The starting design is a nanobody (VHH) modelled against UDP-2,4-diacetamido-2,4,6-trideoxy-beta-L-altropyranose hydrolase from Arcobacteraceae, possibly just one domain of it. All structures and binding effects here are predicted by computation, and none has been measured.

Target sequence: MKKILFRCDSSSTIGLGHVKRCLVLAKRLEEQNKDLHIAFSTLDLKGNINQEILKNGFVIYFLKDTNVNFLNDILKKQGIDFLIIDSYDIDDVFEKNIK

Starting nanobody: EVQLVESGGGLVQAGGSLGLSCSASGLTGIAIRMGWYRQAPGKQREFVARITLSGSTIYADTVKGRFTISRDNAKNTVYLQMNSLKPEDTAVYYCSSLVSPDDEYWGQGTLVTVSS

In silico complex, binder last:
Amino acid sequence: MKKILFRCDSSSTIGLGHVKRCLVLAKRLEEQNKDLHIAFSTLDLKGNINQEILKNGFVIYFLKDTNVNFLNDILKKQGIDFLIIDSYDIDDVFEKNIK
Amino acid sequence: EVQLVESGGGLVQAGGSLGLSCSASGLTGIAIRMGWYRQAPGKQREFVARITLSGSTIYADTVKGRFTISRDNAKNTVYLQMNSLKPEDTAVYYCSSLVSPDDEYWGQGTLVTVSS
């Protein structure tokens, strides 16, 4: 059973595209493999669409800030196999094998 | 206390239909995902179907086209309509409810037996 974490943010300044793109991919992955566990890690920023993540059935691990240690703690504690990052400064989705 | 209670299990002949329901009580939030799993004798528990809060559904390939999952958010209830049942569908059926990362709940199970 594979555990996938999406790292992406949305806000009134960042826009909504990163989260929307990640949701499309998450739904596609879940349809292709019903044994995946998919979660999101996001900041709770003003004007976000984090409720759309929840409505689509994905849990959120909220980050306090962008300190990499918070994300690393989630990766370790939850046993994440794959990290997918979609950020404001990168146009492409980045996948990383953690294990 | 959170409780998930399945009902509707029983004995049915192959080709028949059966409707399961699962009522959730005591939830501390809205279930973002509800689902059904099953465990046949001597086998591991396997995914059957799940439904999200937005109403999106996913089915295991072995049941797609025969089973339909639905939910009633006002009643905190999830349903599984099983049609064209086969002997290999014989299992204990468990419902699940996911509220948050640490809050996933399971029912006690209801037995479905499909005779040939």
């Amino acid at each position: 059973m594979k555990k996938i974490l999406f790292r992406c943010d949305s806000s009134s300044t960042i826009g909504l595209g990163h989260v929307k793109r990640c949701l499309v991919l998450a739904k596609r992955l879940e349809e292709q493999n019903k044994d995946l566990h998919i979660a999101f890690s996001t900041l709770d920023l003003k004007g976000n669409i984090n409720q759309e993540i929840l409505k689509n059935g994905f849990v959120i691990y909220f980050l306090k800030d962008t300190n990499v240690n918070f994300l690393n703690d989630i990766l370790k504690k939850q046993g994440i196999d794959f990290l997918i990052i979609d950020s404001y400064d990168i146009d492409d989705v980045f996948e990383k094998n953690i294990k | 206390e959170v409780q998930l209670v399945e009902s509707g299990g029983g004995l049915v002949q192959a080709g028949g239909s059966l409707g399961l329901s699962c009522s959730a009580s005591g939830l501390t939030g809205i279930a973002i995902r509800m689902g059904w799993y099953r465990q046949a004798p001597g086998k591991q528990r396997e995914f059957v179907a799940r439904i999200t809060l937005s109403g999106s559904t996913i089915y295991a390939d072995t049941v797609k086209g025969r089973f339909t999952i639905s939910r009633d958010n006002a009643k905190n209830t999830v349903y599984l309509q099983m049609n064209s049942l086969k002997p290999e569908d014989t299992a204990v059926y468990y419902c699940s409810s996911l509220v948050s990362p640490d809050d996933e709940y399971w029912g006690q199970g209801t037995l479905v037996t499909v005779s040939s």

Numbering runs sequentially along each chain, without an antibody scheme. The binder's Ile32 in CDR1 rests on target Leu54, Gly57, Phe58 and Val59, while Leu98 and Pro101 in CDR3 also meet Val59. In CDR2, Thr52, Leu53 and Ser54 follow target Lys55 to Gly57, where a helix gives way to a loop. Binder Arg33 and Arg50 form salt bridges with target Glu30, and framework Asp61 forms one with target Lys34.

Each variant is made from, and compared with, the template, meaning the best design so far. Edits always name binder residues.

## Variant 1

Q: Claim: Ile58 to Val with Ser100 to Thr gives a better predicted binder. Agree or disagree?

A: Disagree; it is predicted to bind far worse. Ile58 in CDR2 lies against target Glu30 and Lys34, and Ser100 in CDR3 only grazes target Val59. The variant has no reliable pose. Valine may be too short, but either edit could be responsible.

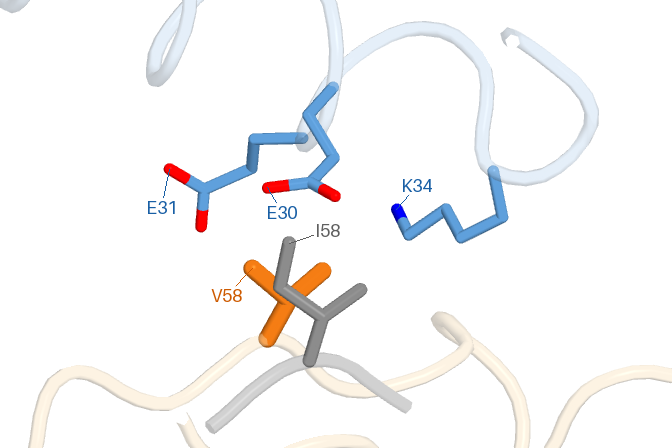
Ile58 to Val, with the old side chain gray, the new one orange and target Glu30, Glu31 and Lys34 blue. In every panel, a dashed line is a polar contact in that particular model; only those that persist from model to model count as bonds in the text.

## Variant 2

Q: Going by the prediction, would I regret ordering Thr52 to Val?

A: No, predicted binding improves, and this becomes the template. Both residues sit against target Asn56 and Gly57. Valine replaces threonine's hydroxyl with a methyl, which may suit a snug spot where the hydroxyl has no partner. An unfavorable approach of binder Lys64 to target Lys34 also disappears.

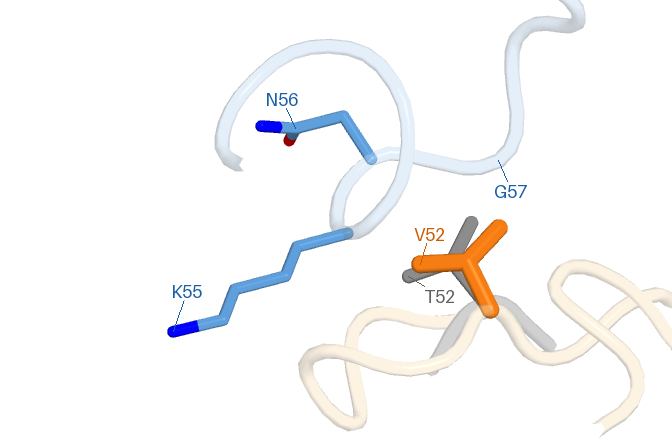
Thr52 to Val beside target Lys55, Asn56 and Gly57.

## Variant 3

Q: Tell me plainly whether Arg33 to Tyr helps or harms predicted binding.

A: It harms it greatly. In this template Arg33 only brushes target Glu30 and Gly57, though it bridges to Glu30 in the starting design. With tyrosine, the binder cannot be placed confidently. Losing a flexible, positive side chain near the glutamate may be the cause.

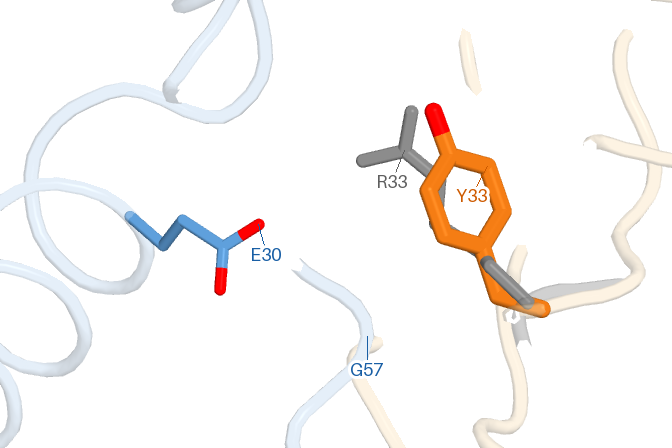
Arg33 to Tyr, laid onto the earlier design's pose, with target Glu30 and Gly57.

## Variant 4

Q: Is Val52 to Tyr harmful or helpful to the modelled complex?

A: Very harmful. Valine fits against target Asn56 and Gly57, whereas tyrosine leaves the pose uncertain. There is probably too little room for an aromatic ring so near the target's backbone.

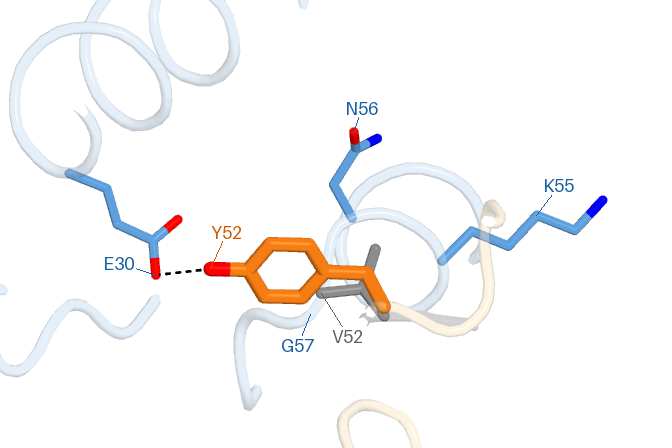
Val52 to Tyr with target Glu30, Lys55, Asn56 and Gly57.

## Variant 5

Q: Claim: Gly29 to Phe strengthens predicted binding. Agree or disagree?

A: Disagree; it comes out about equal, and the template stays. Neither residue at this CDR1 position keeps steady contact with the target, so the added ring appears to have nothing to bind.

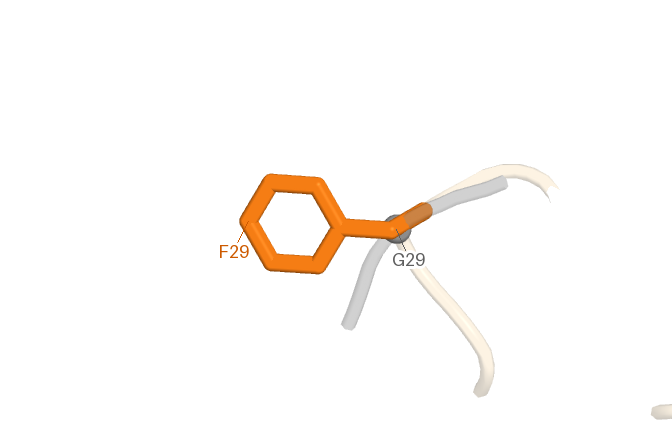
Gly29 to Phe, with no target residue close enough to draw.

## Variant 6

Q: Should I expect to regret ordering Leu53 to Glu with Tyr59 to Arg?

A: Probably; predicted binding gets worse. Glu53 keeps leucine's packing and backbone hydrogen bond with target Lys55, but forms no salt bridge. Position 59 in CDR2 only skims target Lys34 either way, and binder Arg33 gains a hydrogen bond to the target's Gly57 backbone. These contacts don't explain the decline, though arginine near a lysine could be unfavorable.

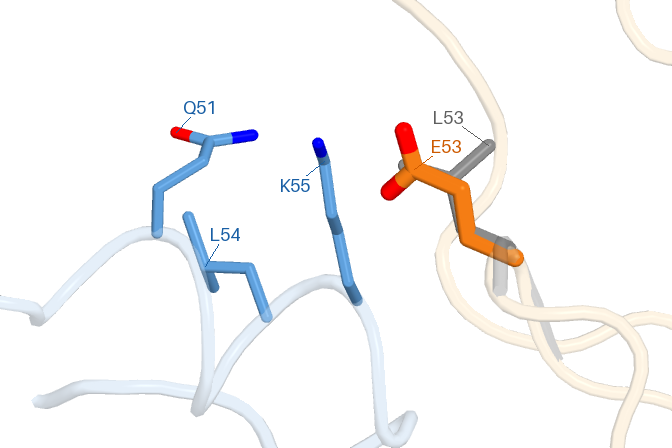
Leu53 to Glu with target Gln51, Leu54 and Lys55.

## Variant 7

Q: Plainly, are Ser54 to Asn and Ser100 to Gly together predicted to help or harm?

A: They help, and both edits enter the template. Asn54 keeps the packing and backbone-to-backbone hydrogen bond with target Lys55, and trades serine's other bond to that backbone for one to target Asn56. The longer amide may suit this polar helix end. Position 100 still only grazes target Val59, but neither edit can be credited alone.

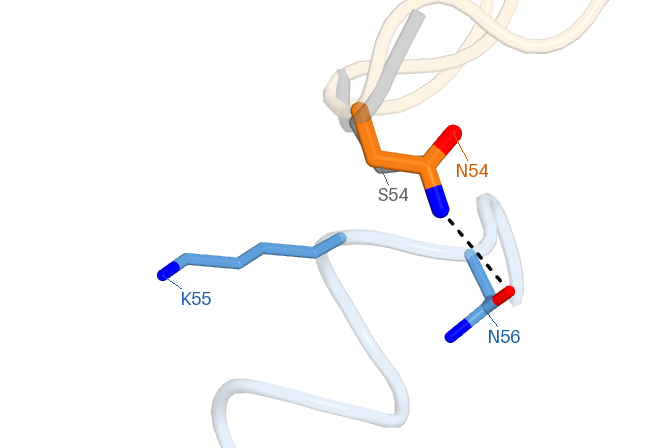
Ser54 to Asn beside target Lys55 and Asn56.

## Variant 8

Q: Is Leu53 to Ile with Pro101 to Ala harmful or helpful to the predicted complex?

A: Severely harmful. In the template, Leu53 leans on target Lys55 and Pro101 on target Val59 and Tyr61; the variant finds no dependable pose. Isoleucine moves the branch nearer the backbone and alanine gives up proline's rigid ring, and either could matter.

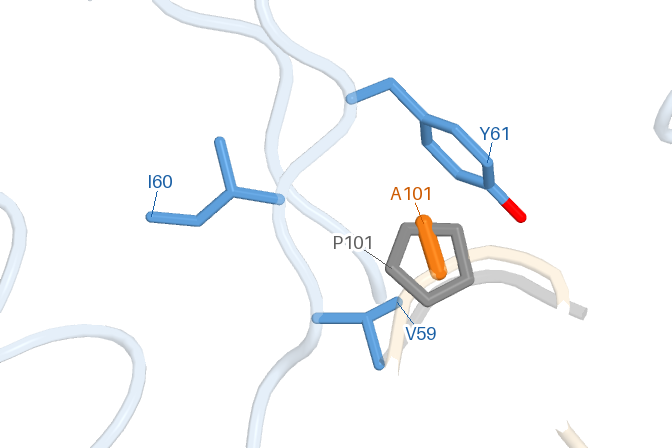
Pro101 to Ala with target Val59, Ile60 and Tyr61.

## Variant 9

Q: Claim: Ile32 to His with Val52 to His is predicted to beat the template. Agree or disagree?

A: Disagree; predicted binding is worse. His32 retains target Leu54 but loses Gly57, Phe58 and Val59. His52 still meets target Asn56 and Gly57, and adds hydrogen bonds to Glu30 and the Asn56 backbone. The new bonds may fail to repay the lost nonpolar packing, though the edits aren't separated.

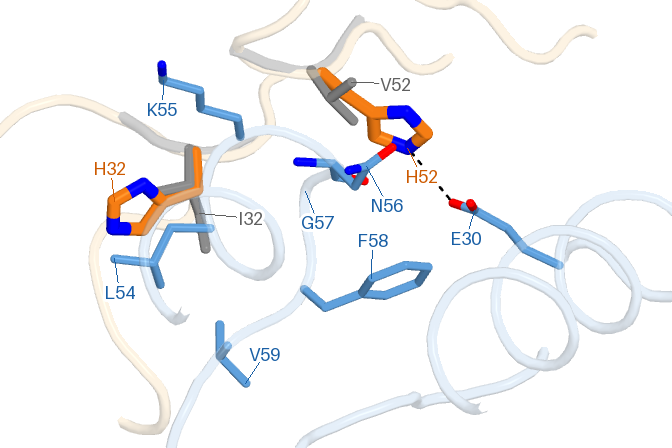
Val52 to His and Ile32 to His, with target Glu30 and Leu54 through Val59.

## Variant 10

Q: Is Val52 to Ile an order I'd regret, on predicted binding?

A: Probably; predicted binding drops sharply. Isoleucine touches target Asn56 and Gly57 just as valine does, so the contacts don't account for the loss. Its extra carbon may crowd a close fit.

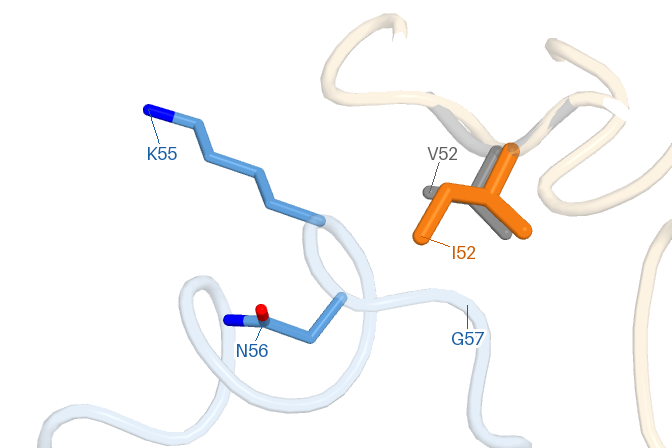
Val52 to Ile beside target Lys55, Asn56 and Gly57.

## Variant 11

Q: Tell me plainly whether Ile32 to Met is expected to help or harm binding.

A: It harms it badly. Ile32 covers target Leu54, Gly57, Phe58 and Val59, while methionine yields no trustworthy pose. Both are nonpolar, so the patch seems to need isoleucine's compact, branched shape as well.

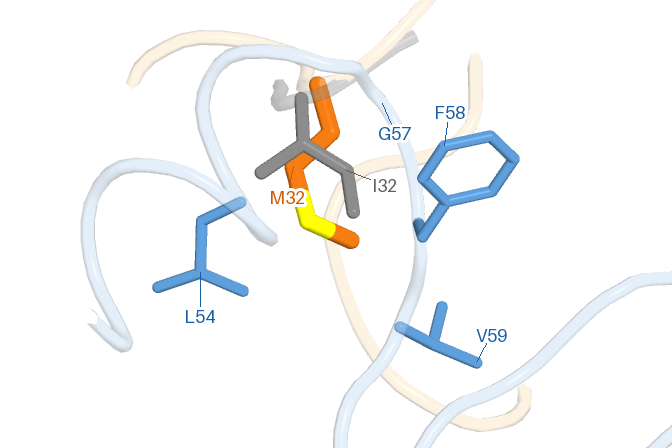
Ile32 to Met with target Leu54, Gly57, Phe58 and Val59.

## Variant 12

Q: Is Pro101 to Tyr harmful or helpful to the computed complex?

A: Strongly harmful. Proline rests on target Val59 and Tyr61, but tyrosine lands on target Leu54 and Phe62, and binder Ile32 loses target Phe58 and Val59. The large ring appears to find its contacts at the cost of displacing the binder.

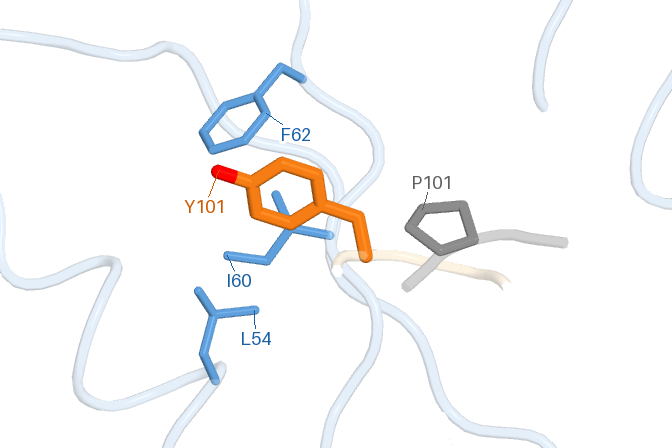
Pro101 to Tyr, with the old binder laid onto the new pose, near target Leu54, Ile60 and Phe62.

## Variant 13

Q: Claim: Pro101 to Ile makes a better predicted binder. Agree or disagree?

A: Disagree; it is predicted to be much worse. Proline's packing on target Val59 and Tyr61 gives way to glancing contact with those residues and Ile60. Proline's ring probably both fits this strand and holds CDR3 in shape.

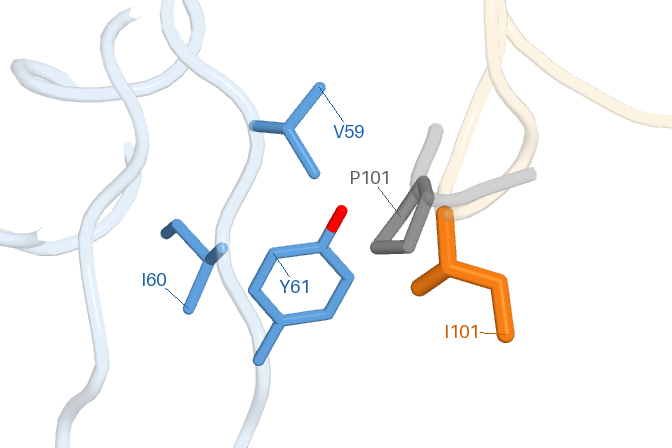
Pro101 to Ile with target Val59, Ile60 and Tyr61.

## Variant 14

Q: Would the predictions make me regret ordering Leu53 to Tyr with Asp102 to Thr?

A: Probably; expected binding falls steeply. Leu53 lies on target Lys55, and Asp102 in CDR3 scarcely reaches target Gln78. With no credible pose for the variant, the added bulk and the lost charge both remain suspects.

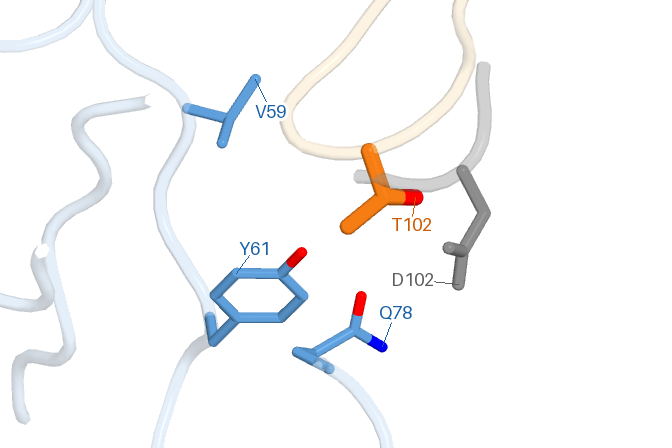
Asp102 to Thr, laid onto the earlier design's pose, with target Val59, Tyr61 and Gln78.

## Variant 15

Q: In plain terms, does Asp102 to Ile help or harm predicted binding?

A: It does great harm. Aspartate only brushes target Gln78, whereas isoleucine settles on target Tyr61. Meanwhile binder Ile32 loses target Phe58 and Val59, and binder Pro101 also loses Val59. A new nonpolar contact at the edge seems to draw the binder off its central patch.

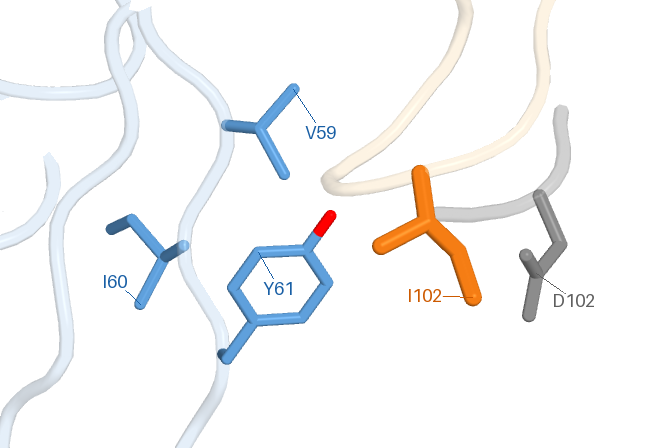
Asp102 to Ile, with the old binder laid onto the new pose, near target Val59, Ile60 and Tyr61.

## Variant 16

Q: Is Ile58 to Leu harmful or helpful to the modelled complex?

A: Helpful, and it joins the template. Leucine keeps the contacts with target Glu30 and Lys34 and also reaches Glu31, although binder Arg50 loses its hydrogen bond to the target's Lys34 backbone. Branching farther out probably lets leucine cover more of the carbon portions of these charged residues.

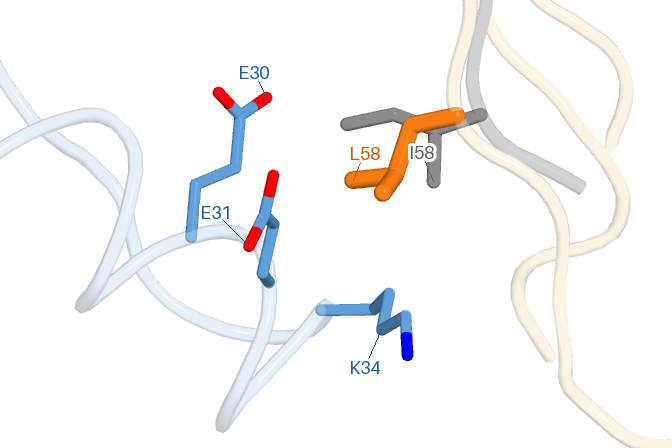
Ile58 to Leu with target Glu30, Glu31 and Lys34.

## Variant 17

Q: Claim: Val52 to Thr with Leu53 to Ile improves predicted binding. Agree or disagree?

A: Disagree; the prediction is far worse. Thr52 keeps contact with target Asn56 and Gly57, and Ile53 still touches target Lys55 but loses the backbone hydrogen bond to it. Variant 2 already favors valine over threonine, and isoleucine's early branch may add to the cost by shifting the loop.

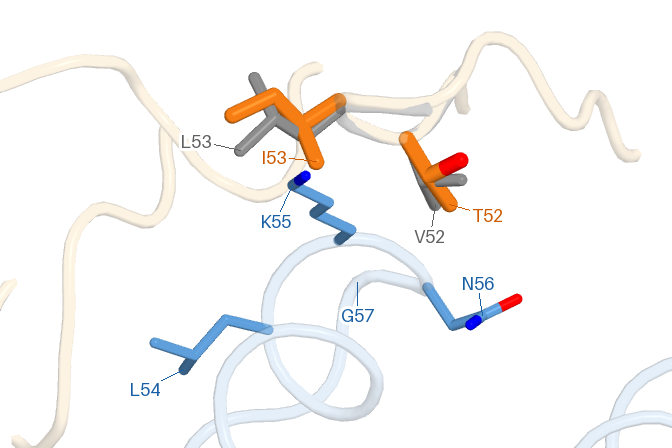
Val52 to Thr and Leu53 to Ile, with target Leu54 through Gly57.

## Variant 18

Q: Am I likely to regret ordering Leu53 to Val with Leu98 to Asp?

A: Probably; predicted binding is much weaker. Val53 stays on target Lys55 without the backbone hydrogen bond. Asp98 hardly meets target Val59, where leucine packed, and binder Pro101 loses that contact too. Binder Asn54 swaps its bond to target Asn56 for one to the Lys55 backbone, and binder Asp102 gains one to target Gln78. A charge beside nonpolar Val59 is plausibly costly, but both edits may contribute.

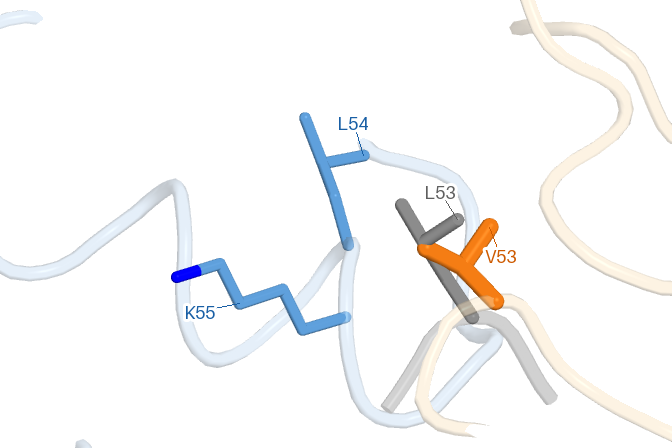
Leu53 to Val beside target Leu54 and Lys55.

## Variant 19

Q: Tell me plainly whether Val52 to Leu helps or harms binding in the prediction.

A: It harms it heavily. Valine nestles against target Asn56 and Gly57, but with leucine no pose is convincing. As with isoleucine and tyrosine, the side chain probably outgrows the space.

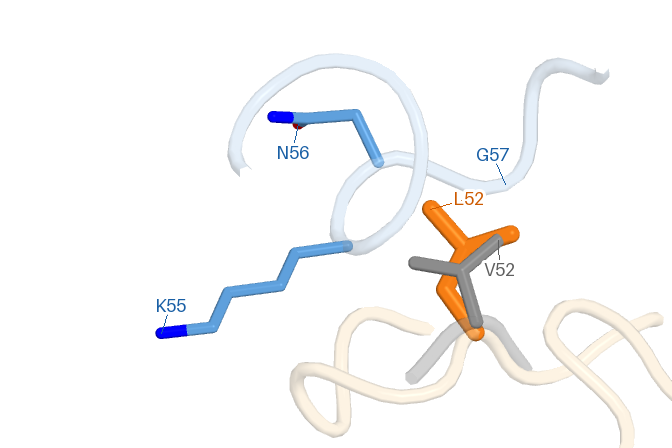
Val52 to Leu beside target Lys55, Asn56 and Gly57.

## What this target wants

The best design is variant 16, which carries Thr52 to Val, Ser54 to Asn, Ile58 to Leu and Ser100 to Gly. It is predicted to bind far better than the starting design, with a confidently modelled interface.

Final nanobody: EVQLVESGGGLVQAGGSLGLSCSASGLTGIAIRMGWYRQAPGKQREFVARIVLNGSTLYADTVKGRFTISRDNAKNTVYLQMNSLKPEDTAVYYCSSLVGPDDEYWGQGTLVTVSS

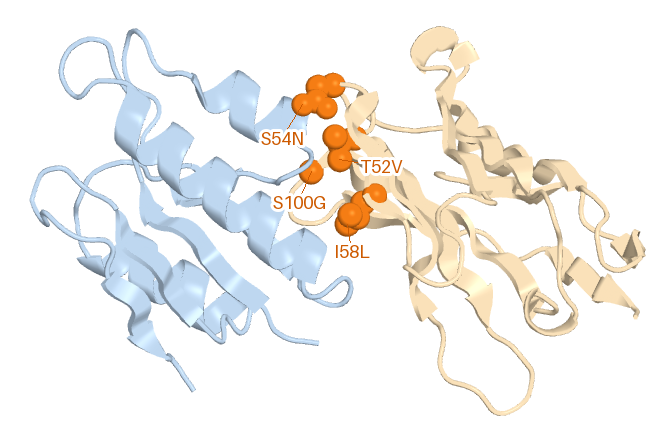
The final complex, with the target pale blue, the binder pale orange and side chains that differ from the start as orange spheres.

The predictions favor closely fitted nonpolar side chains around target Val59: binder Ile32 across Leu54 and Gly57 to Val59, Leu98 on Val59, and rigid Pro101 on Val59 and Tyr61.

Against target Asn56 and Gly57, they favor a small nonpolar valine at binder position 52. Binder Leu53 and Asn54 hold target Lys55 through packing and backbone hydrogen bonds, and Asn54 also bonds to Asn56. Asn54 is tested only together with Gly100, and replacements for Leu53, all unfavorable, come only in pairs.

On the target's charged patch, the favored design offers Arg33 and Arg50 to Glu30, Asp61 and Phe47 to Lys34, and Leu58 across Glu30, Glu31 and Lys34.

The predictions argue against enlarging binder position 52, replacing Ile32, Arg33 or Pro101, and putting isoleucine in place of Asp102. They favor keeping the central fit intact over adding contacts that disturb it.